Editing a minibinder against a peroxiredoxin

The target is a thioredoxin-dependent peroxiredoxin from Alphaproteobacteria.

Target sequence: MRLKIGDAITDMIIPDQDGQGVALSSLPGVHGAVIYFYPKDNTPGCTQEAKDFQCLVADFAQIGVNIVGVSRDAATAHVKFRTSQGLTFTLLSDQNGQLCEQFGVLREKTNFGKTAVGIVRSTFVVDTGGVVRKIYDDVRVKGHAEAVLADCRTLFAE

Starting binder sequence: SEEEKKEEYEKILKQMRRALKKLIKYLEKNPEADKEIYEQFKDMLKVVDENLNKEFKDKDLDKEIFDQGQSLSDYIKDNFEDPEYFLQ

Predicted structure:
């Protein structure tokens, strides 16, 4: 069953890039968080998406929204990815897939003739209560981070 | 069977290699190509080539290779009007 707009996420502890357990309830800024799911560190699409969000980090901060990236890579891989790409936002290491499973982003995908379960690139906007305000399913990277920022400006207009 | 798994794995890797070689060649001709993205595809090709030279093992439907294939396929579909040129 997938999360829908209006659902509250269930809190859980997931390690960040430093191996520190982070509660999902601690992720929002003043108004909310963007939680985006991507398949794999240091691959081209995922690198471009992370760079796009990084370029907008200050704009998201101005409207009280934290950016959080999630993949199933190890925390040590996230450190390398953050360092190589100059990322300053949190990356969560969901190696056992429990966070991905709650958000419903693990689905069958076919790549080069092989079908297997993988992360469907997805983005969720949550407010301070962990309530889902916007969902982007099966994301195409071009223009995405800017669209999310524009939507967050509308959602959290003061 | 293990022989069927080996053949499937090698087929996937060969398809990835073919797509990567086409994509890398395209990027080499584009002076505005992102250098880091280009280098990541070259690194991916190196990994694919190394795995084609390795002895097959039962765990070779490796999540690592599948995730890289997903990222490669996604990038091609996102960035090109005719993704089939690369994916065939």
């Amino acid at each position: 069953m997938r999360l829908k707009i209006g659902d509250a996420i269930t809190d859980m502890i997931i390690p960040d890039q430093d191996g520190q357990g982070v509660a999902l309830s601690s992720l929002p800024g003043v108004h909310g968080a963007v939680i985006y799911f991507y398949p794999k560190d240091n691959t081209p699409g995922c690198t471009q998406e992370a760079k796009d969000f990084q370029c907008l980090v200050a704009d998201f901060a101005q409207i009280g929204v934290n950016i959080v990236g999630v993949s199933r890579d190890a925390a040590t891989a996230h450190v390398k990815f953050r360092t190589s790409q100059g990322l300053t936002f949190t990356l969560l290491s969901d190696q056992n897939g429990q966070l991905c499973e709650q958000f419903g982003v693990l689905r069958e995908k076919t790549n080069f003739g092989k079908t297997a379960v993988g992360i469907v690139r997805s983005t969720f906007v949550v407010d301070t209560g962990g309530v889902v305000r916007k969902i982007y399913d099966d994301v195409r990277v071009k223009g995405h981070a800017e669209a999310v920022l524009a939507d967050c400006r509308t959602l959290f207009a003061e | 069977s293990e022989e069927e798994k080996k053949e499937e794995y090698e087929k996937i890797l060969k398809q990835m290699r073919r797509a990567l070689k086409k994509l890398i060649k395209y990027l080499e001709k584009n002076p505005e190509a992102d250098k880091e993205i280009y280098e990541q595809f070259k690194d991916m090709l190196k990994v694919v080539d190394e795995n084609l030279n390795k002895e097959f093992k039962d765990k070779d439907l490796d999540k690592e290779i599948f995730d890289q294939g997903q990222s490669l396929s996604d990038y091609i579909k996102d960035n090109f009007e005719d993704p089939e040129y690369f994916l065939q």

All structures and outcomes here are computed rather than measured, with each effect judged by comparing predicted interfaces.

Making Gln15→Tyr, Leu61→Trp and Asp74→Lys in the binder seems to diminish predicted affinity sharply. In the starting design, Gln15 lies against target Phe112, loop residue Leu61 has no consistent partner, and Asp74 in helix 3 forms a salt bridge with target Arg121. Lysine would face that arginine with a like charge, a plausible cause, but the variant cannot be placed reliably on the target. The starting sequence remains the working design.

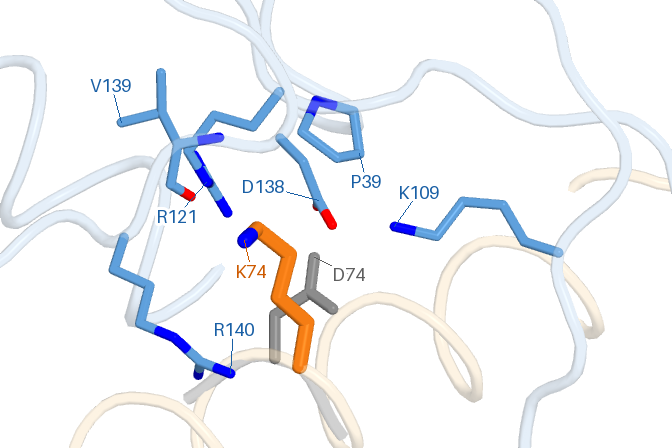
Asp74→Lys overlaid on the earlier pose, with the old side chain gray, the new one orange, and target residues including Lys109, Arg121 and Arg140 blue. In every panel, a dashed line is a polar contact in that particular model; the text goes by what most predictions agree on, which may be fewer bonds.

With Lys63→Gln and Phe66→Met, both in helix 3, modelled affinity probably rises above that of the working design. Lys63 sits close to target Arg72, positive against positive, while glutamine only grazes it, so relief of repulsion is a reasonable explanation. Met66 keeps the ring's contact with target Ala116 and trades target Lys109 and Asn111 for Lys114. Binder Asp67 also gains a salt bridge to Arg72. Both edits are carried forward.

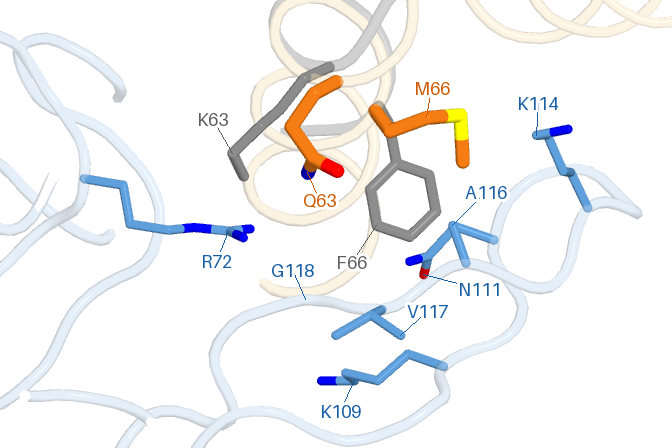
Phe66→Met and Lys63→Gln beside target Arg72, Asn111, Lys114 and Ala116.

Once Gln68→Ser, Leu72→Trp and Lys77→Thr are made, the predicted interaction is severely undermined. In the working design, these helix 3 residues meet the target unevenly: Gln68 rests on its Lys40 and Leu72 on its Phe112, while Lys77 makes only glancing contact. Tryptophan may be too bulky for the space around Phe112, though there is no dependable pose in which to check. The edits are dropped.

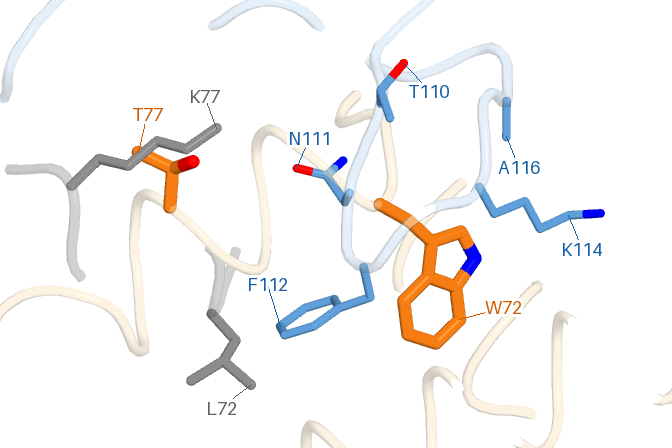
Leu72→Trp and Lys77→Thr overlaid on the earlier pose, near target Thr110, Asn111 and Phe112.

Pairing Ala19→Val with Gln68→Asp seems to diminish computed affinity. Valine in helix 1 touches target Phe112 as alanine does, and Asp68 adds a salt bridge to target Lys40. Further along helix 3, however, Gln70 and Ser73 lose their contacts with target Gly118 and Asn111, respectively. A new charge pair is no guarantee of a better interface, and neither edit is kept.

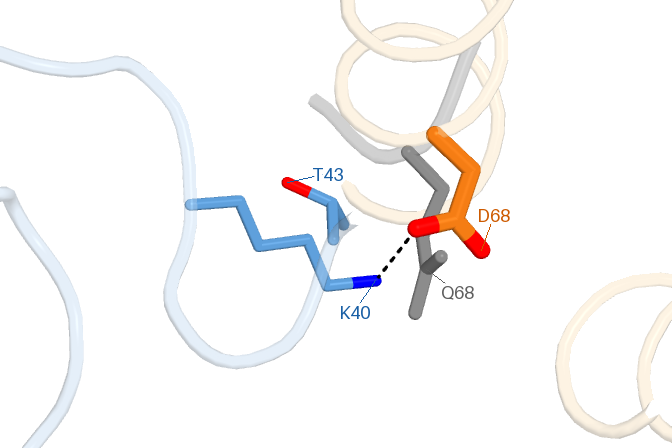
Gln68→Asp with target Lys40 and Thr43.

The variant carrying Ile12→Leu and Met66→Phe probably rises above the working design in predicted affinity. Leu12 in helix 1 retains isoleucine's contact with target Lys114 and also reaches target Phe112. The restored Phe66 covers target Lys109 and Asn111 as well as Lys114 and Ala116. Both changes plausibly bury more of this stretch of the target, which hints that the earlier gain owed more to Gln63 than to methionine. Both join the working design.

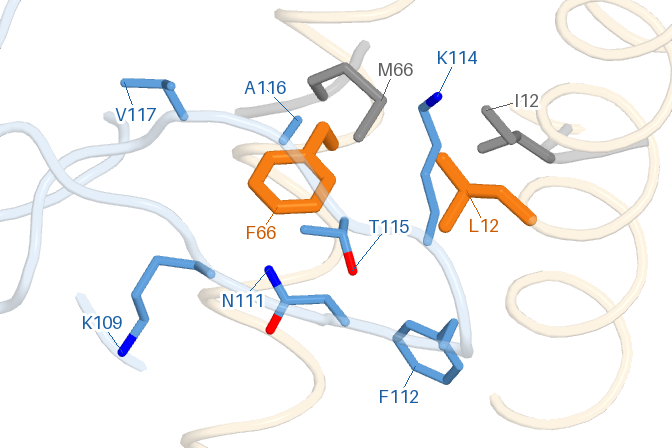
Met66→Phe and Ile12→Leu with target Lys109, Asn111, Phe112, Lys114 and Ala116.

Once Glu36→Ala, Ser71→Val and Lys77→Leu are in place, the modelled interaction is greatly weakened. No trustworthy pose emerges, so only the old contacts can guide us. Glu36 in helix 2 pairs with target Lys51, and the backbone of Lys77 hydrogen-bonds to target Arg140. Ser71 in helix 3 hydrogen-bonds to target Thr43 and the backbone of Gly45 and Cys46, a polar niche that likely suits a hydroxyl better than a branched hydrocarbon. The variant is set aside.

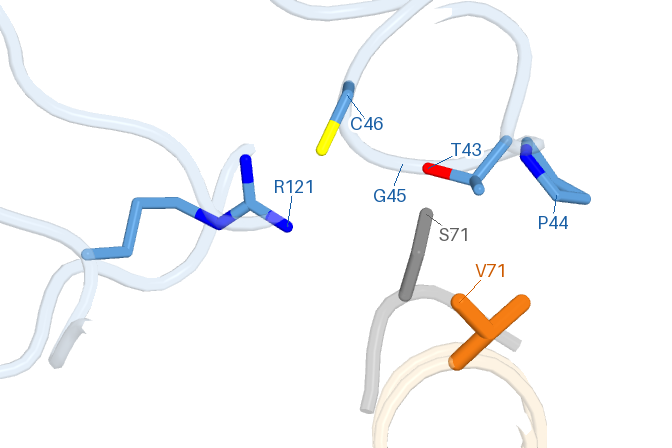
Ser71→Val beside target Thr43, Pro44, Gly45 and Cys46.

Together, Glu10→Leu, Gln68→Met and Gln70→Ser seem to enhance predicted affinity. Position 10 in helix 1 has no lasting target contact before or after. Gln68 leans on target Thr43, whereas methionine just brushes target Lys40. Gln70 lies against target Pro39, Lys109 and Asn111 and bonds to the Ile119 backbone; serine replaces all this with a hydrogen bond to Lys109. These local changes do not readily explain the gain, though new hydrogen bonds from binder Glu36 to target Gln85 and binder Gln63 to target Arg72 may contribute. All three edits are adopted.

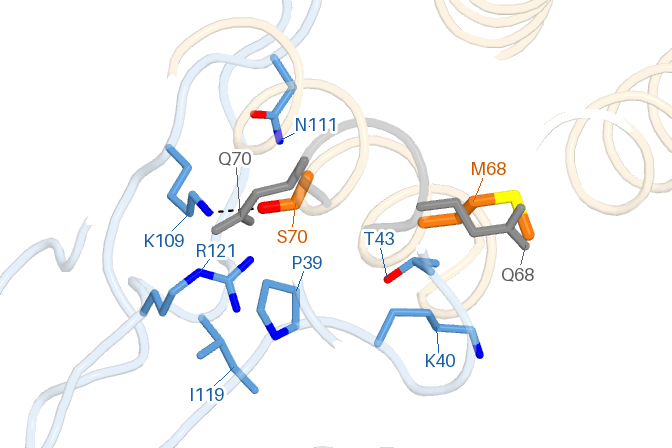
Gln70→Ser and Gln68→Met near target Pro39, Lys40, Thr43 and Lys109.

With Gln40→Arg, Met44→Ile and Ser71→Glu, computed affinity probably sinks far below that of the working design. All three original residues touch target Thr43, with Ser71 hydrogen-bonded to it and Gln40, in helix 2, to target Thr47. Putting long, charged side chains into this snug region could be costly, but the variant's placement is too uncertain to show how. None of the edits is retained.

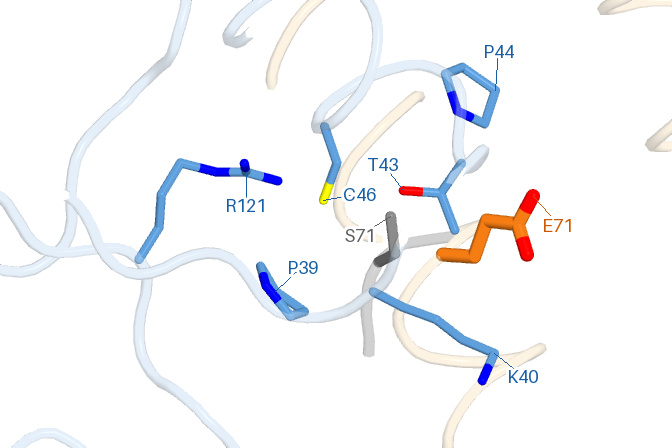
Ser71→Glu among target Pro39, Thr43, Cys46 and Arg121.

Once Gln40→Phe and Ser71→Val are made, the predicted interaction is badly undermined. Phe40 still lies on target Thr43 and Pro44, and Val71 on Thr43, but neither side chain can hydrogen-bond, so the links to target Thr47 and Thr43 disappear. The binder shifts, and its Glu36 lets go of target Lys51 and Gln85. Nonpolar contact appears a poor substitute here, and the working design stands.

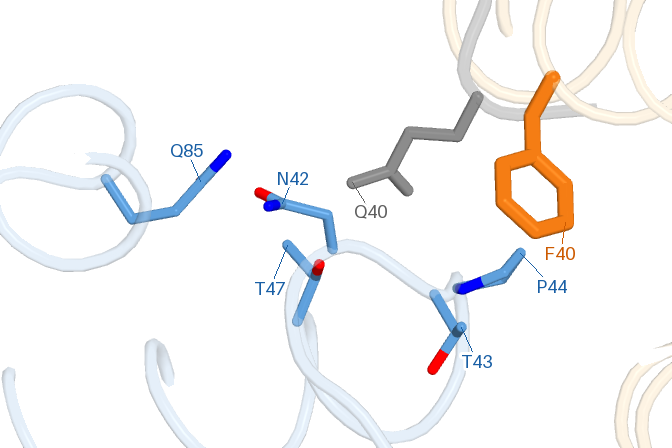
Gln40→Phe with target Thr43, Pro44 and Thr47.

Combining Glu36→Asn with Ser71→Thr seems to diminish modelled affinity. Asn36 keeps the hydrogen bond to target Gln85 but gives up the salt bridge to target Lys51. Thr71 still touches target Pro39 and Thr43, yet no longer hydrogen-bonds to Thr43, perhaps because its extra methyl group misaligns the hydroxyl. Either loss could matter, and both edits are discarded.

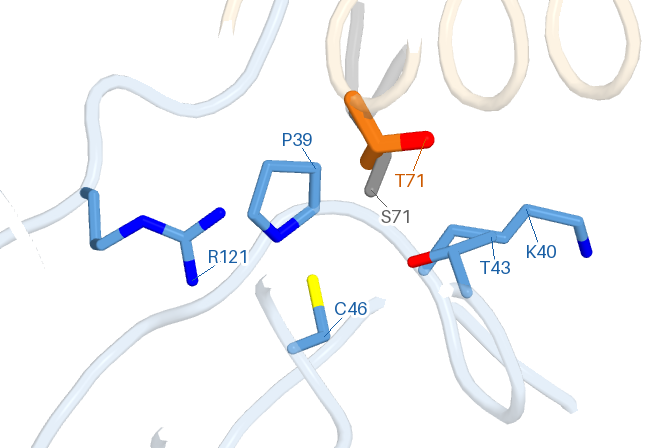
Ser71→Thr beside target Pro39, Thr43 and Cys46.

The variant with Gln63→Glu, Phe66→Met and Tyr75→Gln probably falls far below the working design in predicted affinity. It removes two aromatic rings from helix 3: Phe66, over target Asn111 and Ala116, and Tyr75, over target Pro44. Glutamate might be expected to suit target Arg72, the partner of Gln63, so lost ring packing is the more natural suspect, although no reliable pose supports this. The edits are not kept.

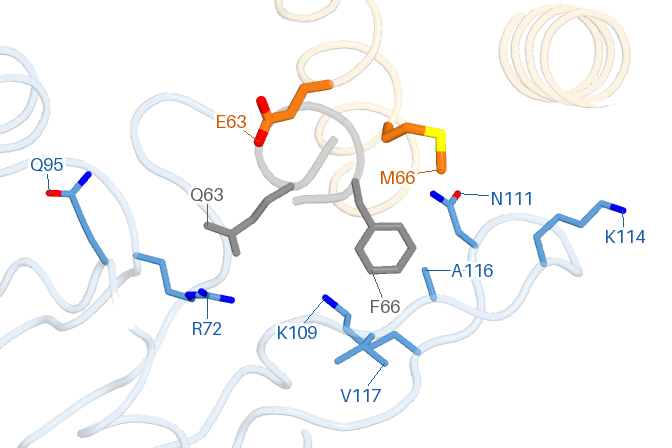
Phe66→Met and Gln63→Glu near target Arg72, Asn111 and Ala116.

Once Gln15→Asp, Leu61→Phe and Glu64→Lys are introduced, the computed interaction is preserved much as in the working design. Asp15 still meets target Phe112, and position 61 stays unengaged. Lys64 in helix 3 forfeits glutamate's salt bridge to target Lys40 and only skims that residue, suggesting the pair is dispensable. With nothing gained, the working design is unchanged.

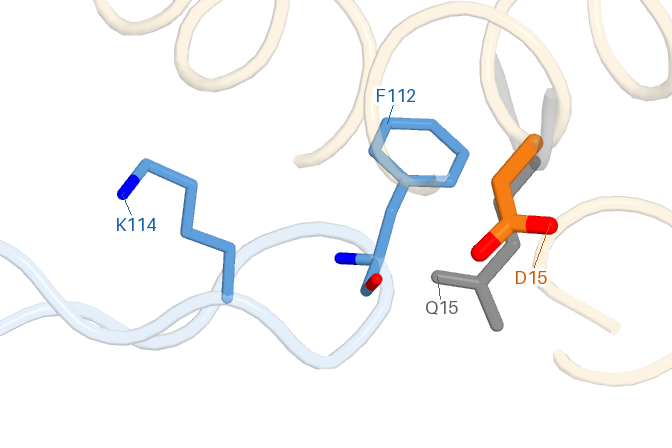
Gln15→Asp with target Phe112 and Lys114.

The set Gln40→Phe, Gln63→Asp and Ser71→Val seems to diminish predicted affinity greatly. As before, Phe40 and Val71 touch the target without the hydrogen bonds to its Thr47 and Thr43. Asp63 also loses glutamine's hold on target Arg72 despite its complementary charge, possibly because it is too short. The variant is rejected.

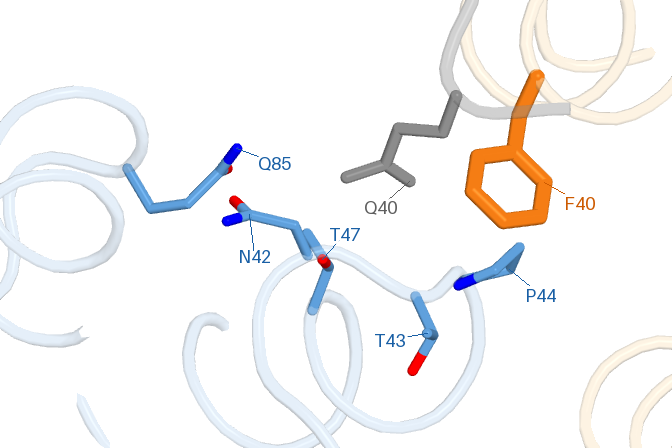
Gln40→Phe near target Asn42, Thr43, Pro44 and Thr47.

With Gln40→Arg and Leu72→Phe, modelled affinity probably sinks far beneath that of the working design. Arg40 lies along target Asn42 and Pro44 but lacks glutamine's bond to Thr47. Binder Glu36 also loses its salt bridge to target Lys51, conceivably disturbed by the added positive charge. Phe72 contacts target Phe112 as leucine does, so any cost of its bulk is not evident from the contacts. Neither edit goes forward.

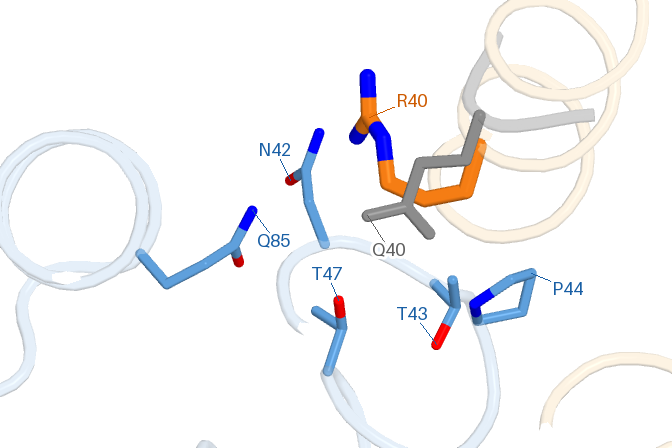
Gln40→Arg beside target Asn42, Pro44 and Thr47.

Once Met44→Phe, Met68→Ile and Tyr75→Trp are made, the predicted interaction is strongly undermined. Each new side chain actually touches more of the target: Phe44 in helix 2 adds target Pro44, Ile68 settles onto target Lys40, and Trp75 adds target Gly45. Meanwhile binder Gln63 loses its hydrogen bond to target Arg72, and binder Asp74 loses the salt bridge it makes in the working design, now with target Lys109. The added bulk may nudge polar partners out of register. The edits are dropped.

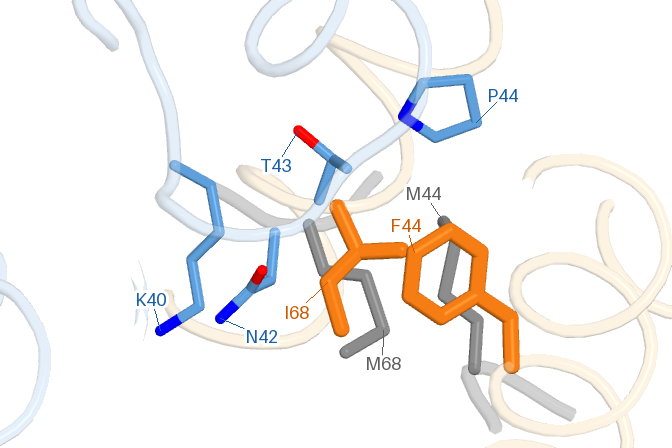
Met44→Phe and Met68→Ile with target Lys40, Thr43 and Pro44.

Making Glu36→Gly and Leu87→Gln seems to leave computed affinity about intact. Gln87 in helix 4 keeps leucine's contact with target Phe112, while glycine abandons target Lys51 and Gln85. Glu36 therefore looks optional, which points to Ser71→Thr as the likelier cause of the decline seen alongside Glu36→Asn. The working design stays as it is.

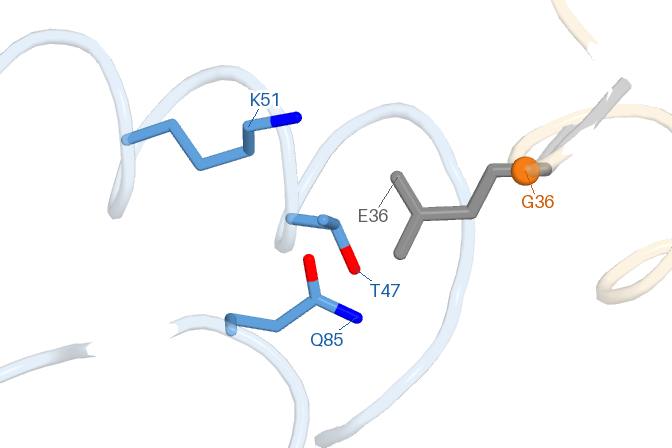
Glu36→Gly near target Thr47, Lys51 and Gln85.

For the Met68→Thr and Ile76→Pro variant, predicted affinity probably drops far below that of the working design. Met68 and Ile76 only graze target Lys40 and Phe112, respectively, so lost contacts explain little, and the variant has no well-defined pose. Proline lacks the backbone amide hydrogen a helix relies on, and may distort helix 3, which carries much of the interface. Both edits are left behind.

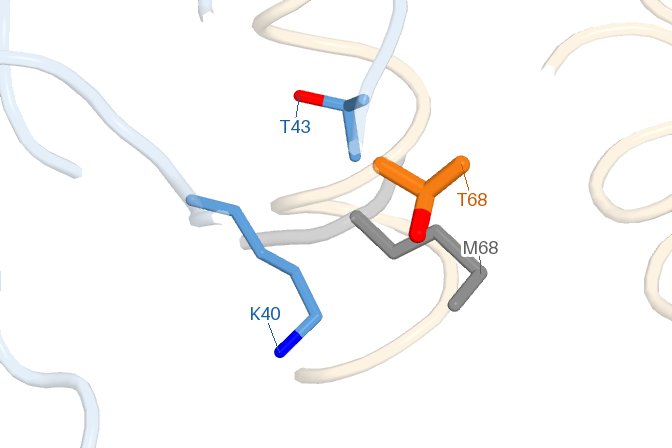
Met68→Thr beside target Lys40 and Thr43.

Once Glu36→Pro, Asp74→Glu and Phe86→Lys are made, the modelled interaction is weakened. The longer Glu74 pairs with target Arg121 as well as Lys109, and position 86 in helix 4 exchanges a faint contact with target Phe112 for a backbone hydrogen bond to target Lys142. Against that, Pro36 leaves the target and may strain helix 2, while binder Gln63 and Asp78 lose hydrogen bonds to target Arg72 and Arg140. The individual effects cannot be separated, and the variant is not adopted.

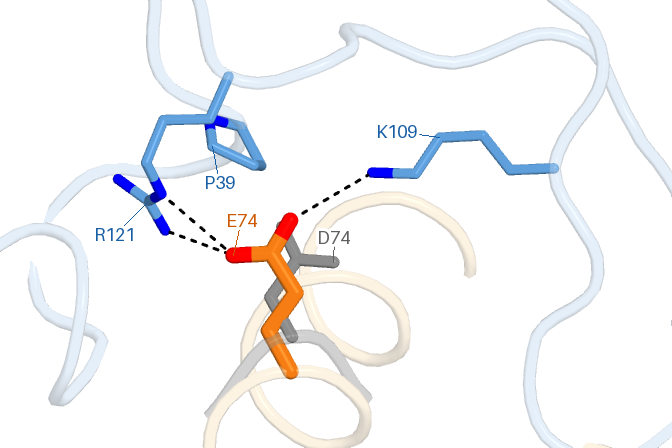
Asp74→Glu with target Pro39, Lys109 and Arg121.

The best design overall carries Glu10→Leu, Ile12→Leu, Lys63→Gln, Gln68→Met and Gln70→Ser, with Phe66 restored. It is predicted to bind far better than the start, through a confidently modelled interface.

Final binder sequence: SEEEKKEEYLKLLKQMRRALKKLIKYLEKNPEADKEIYEQFKDMLKVVDENLNKEFKDKDLDQEIFDMGSSLSDYIKDNFEDPEYFLQ

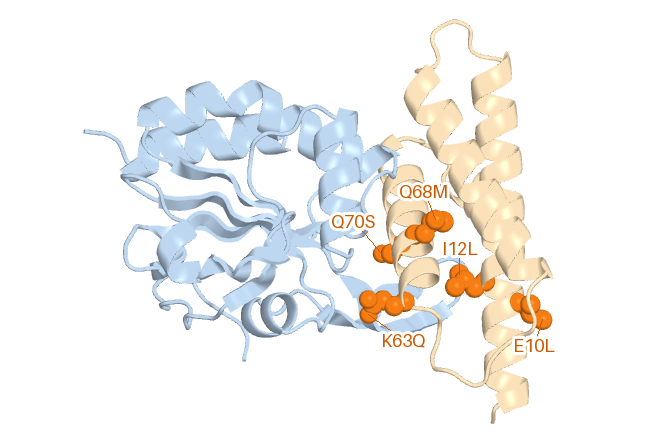
The whole final complex, with the target pale blue, the binder pale orange and the side chains that differ from the start as orange spheres.

The predictions favor a binder that surrounds target Phe112 with mostly aliphatic side chains, here Leu12, Met16, Ala19 and Leu72, while positions 15 and 87 tolerate polar ones. The favored design also covers target Pro44 with Ile37, Phe41 and Tyr75, and lays Phe66 across target Asn111 and Ala116. Near target Thr43 and Thr47, the preference is for neutral, well-fitted hydrogen bonders: every variant that replaces binder Ser71 or Gln40 fares worse, though neither is ever changed alone.

Along helix 3, the predictions favor glutamine at 63 facing target Arg72, and acidic residues at 67, 74 and 78 facing target Arg72, Lys109 and Arg140. A small polar residue at 70 fits well, and the salt bridges from binder Glu36 and Glu64 appear expendable. The changes to avoid, as far as combined edits reveal them, are positive charges opposite the target's arginines, larger rings at binder positions 44, 72 and 75, proline within the contacting helices, and extra packing bought at the expense of existing hydrogen bonds.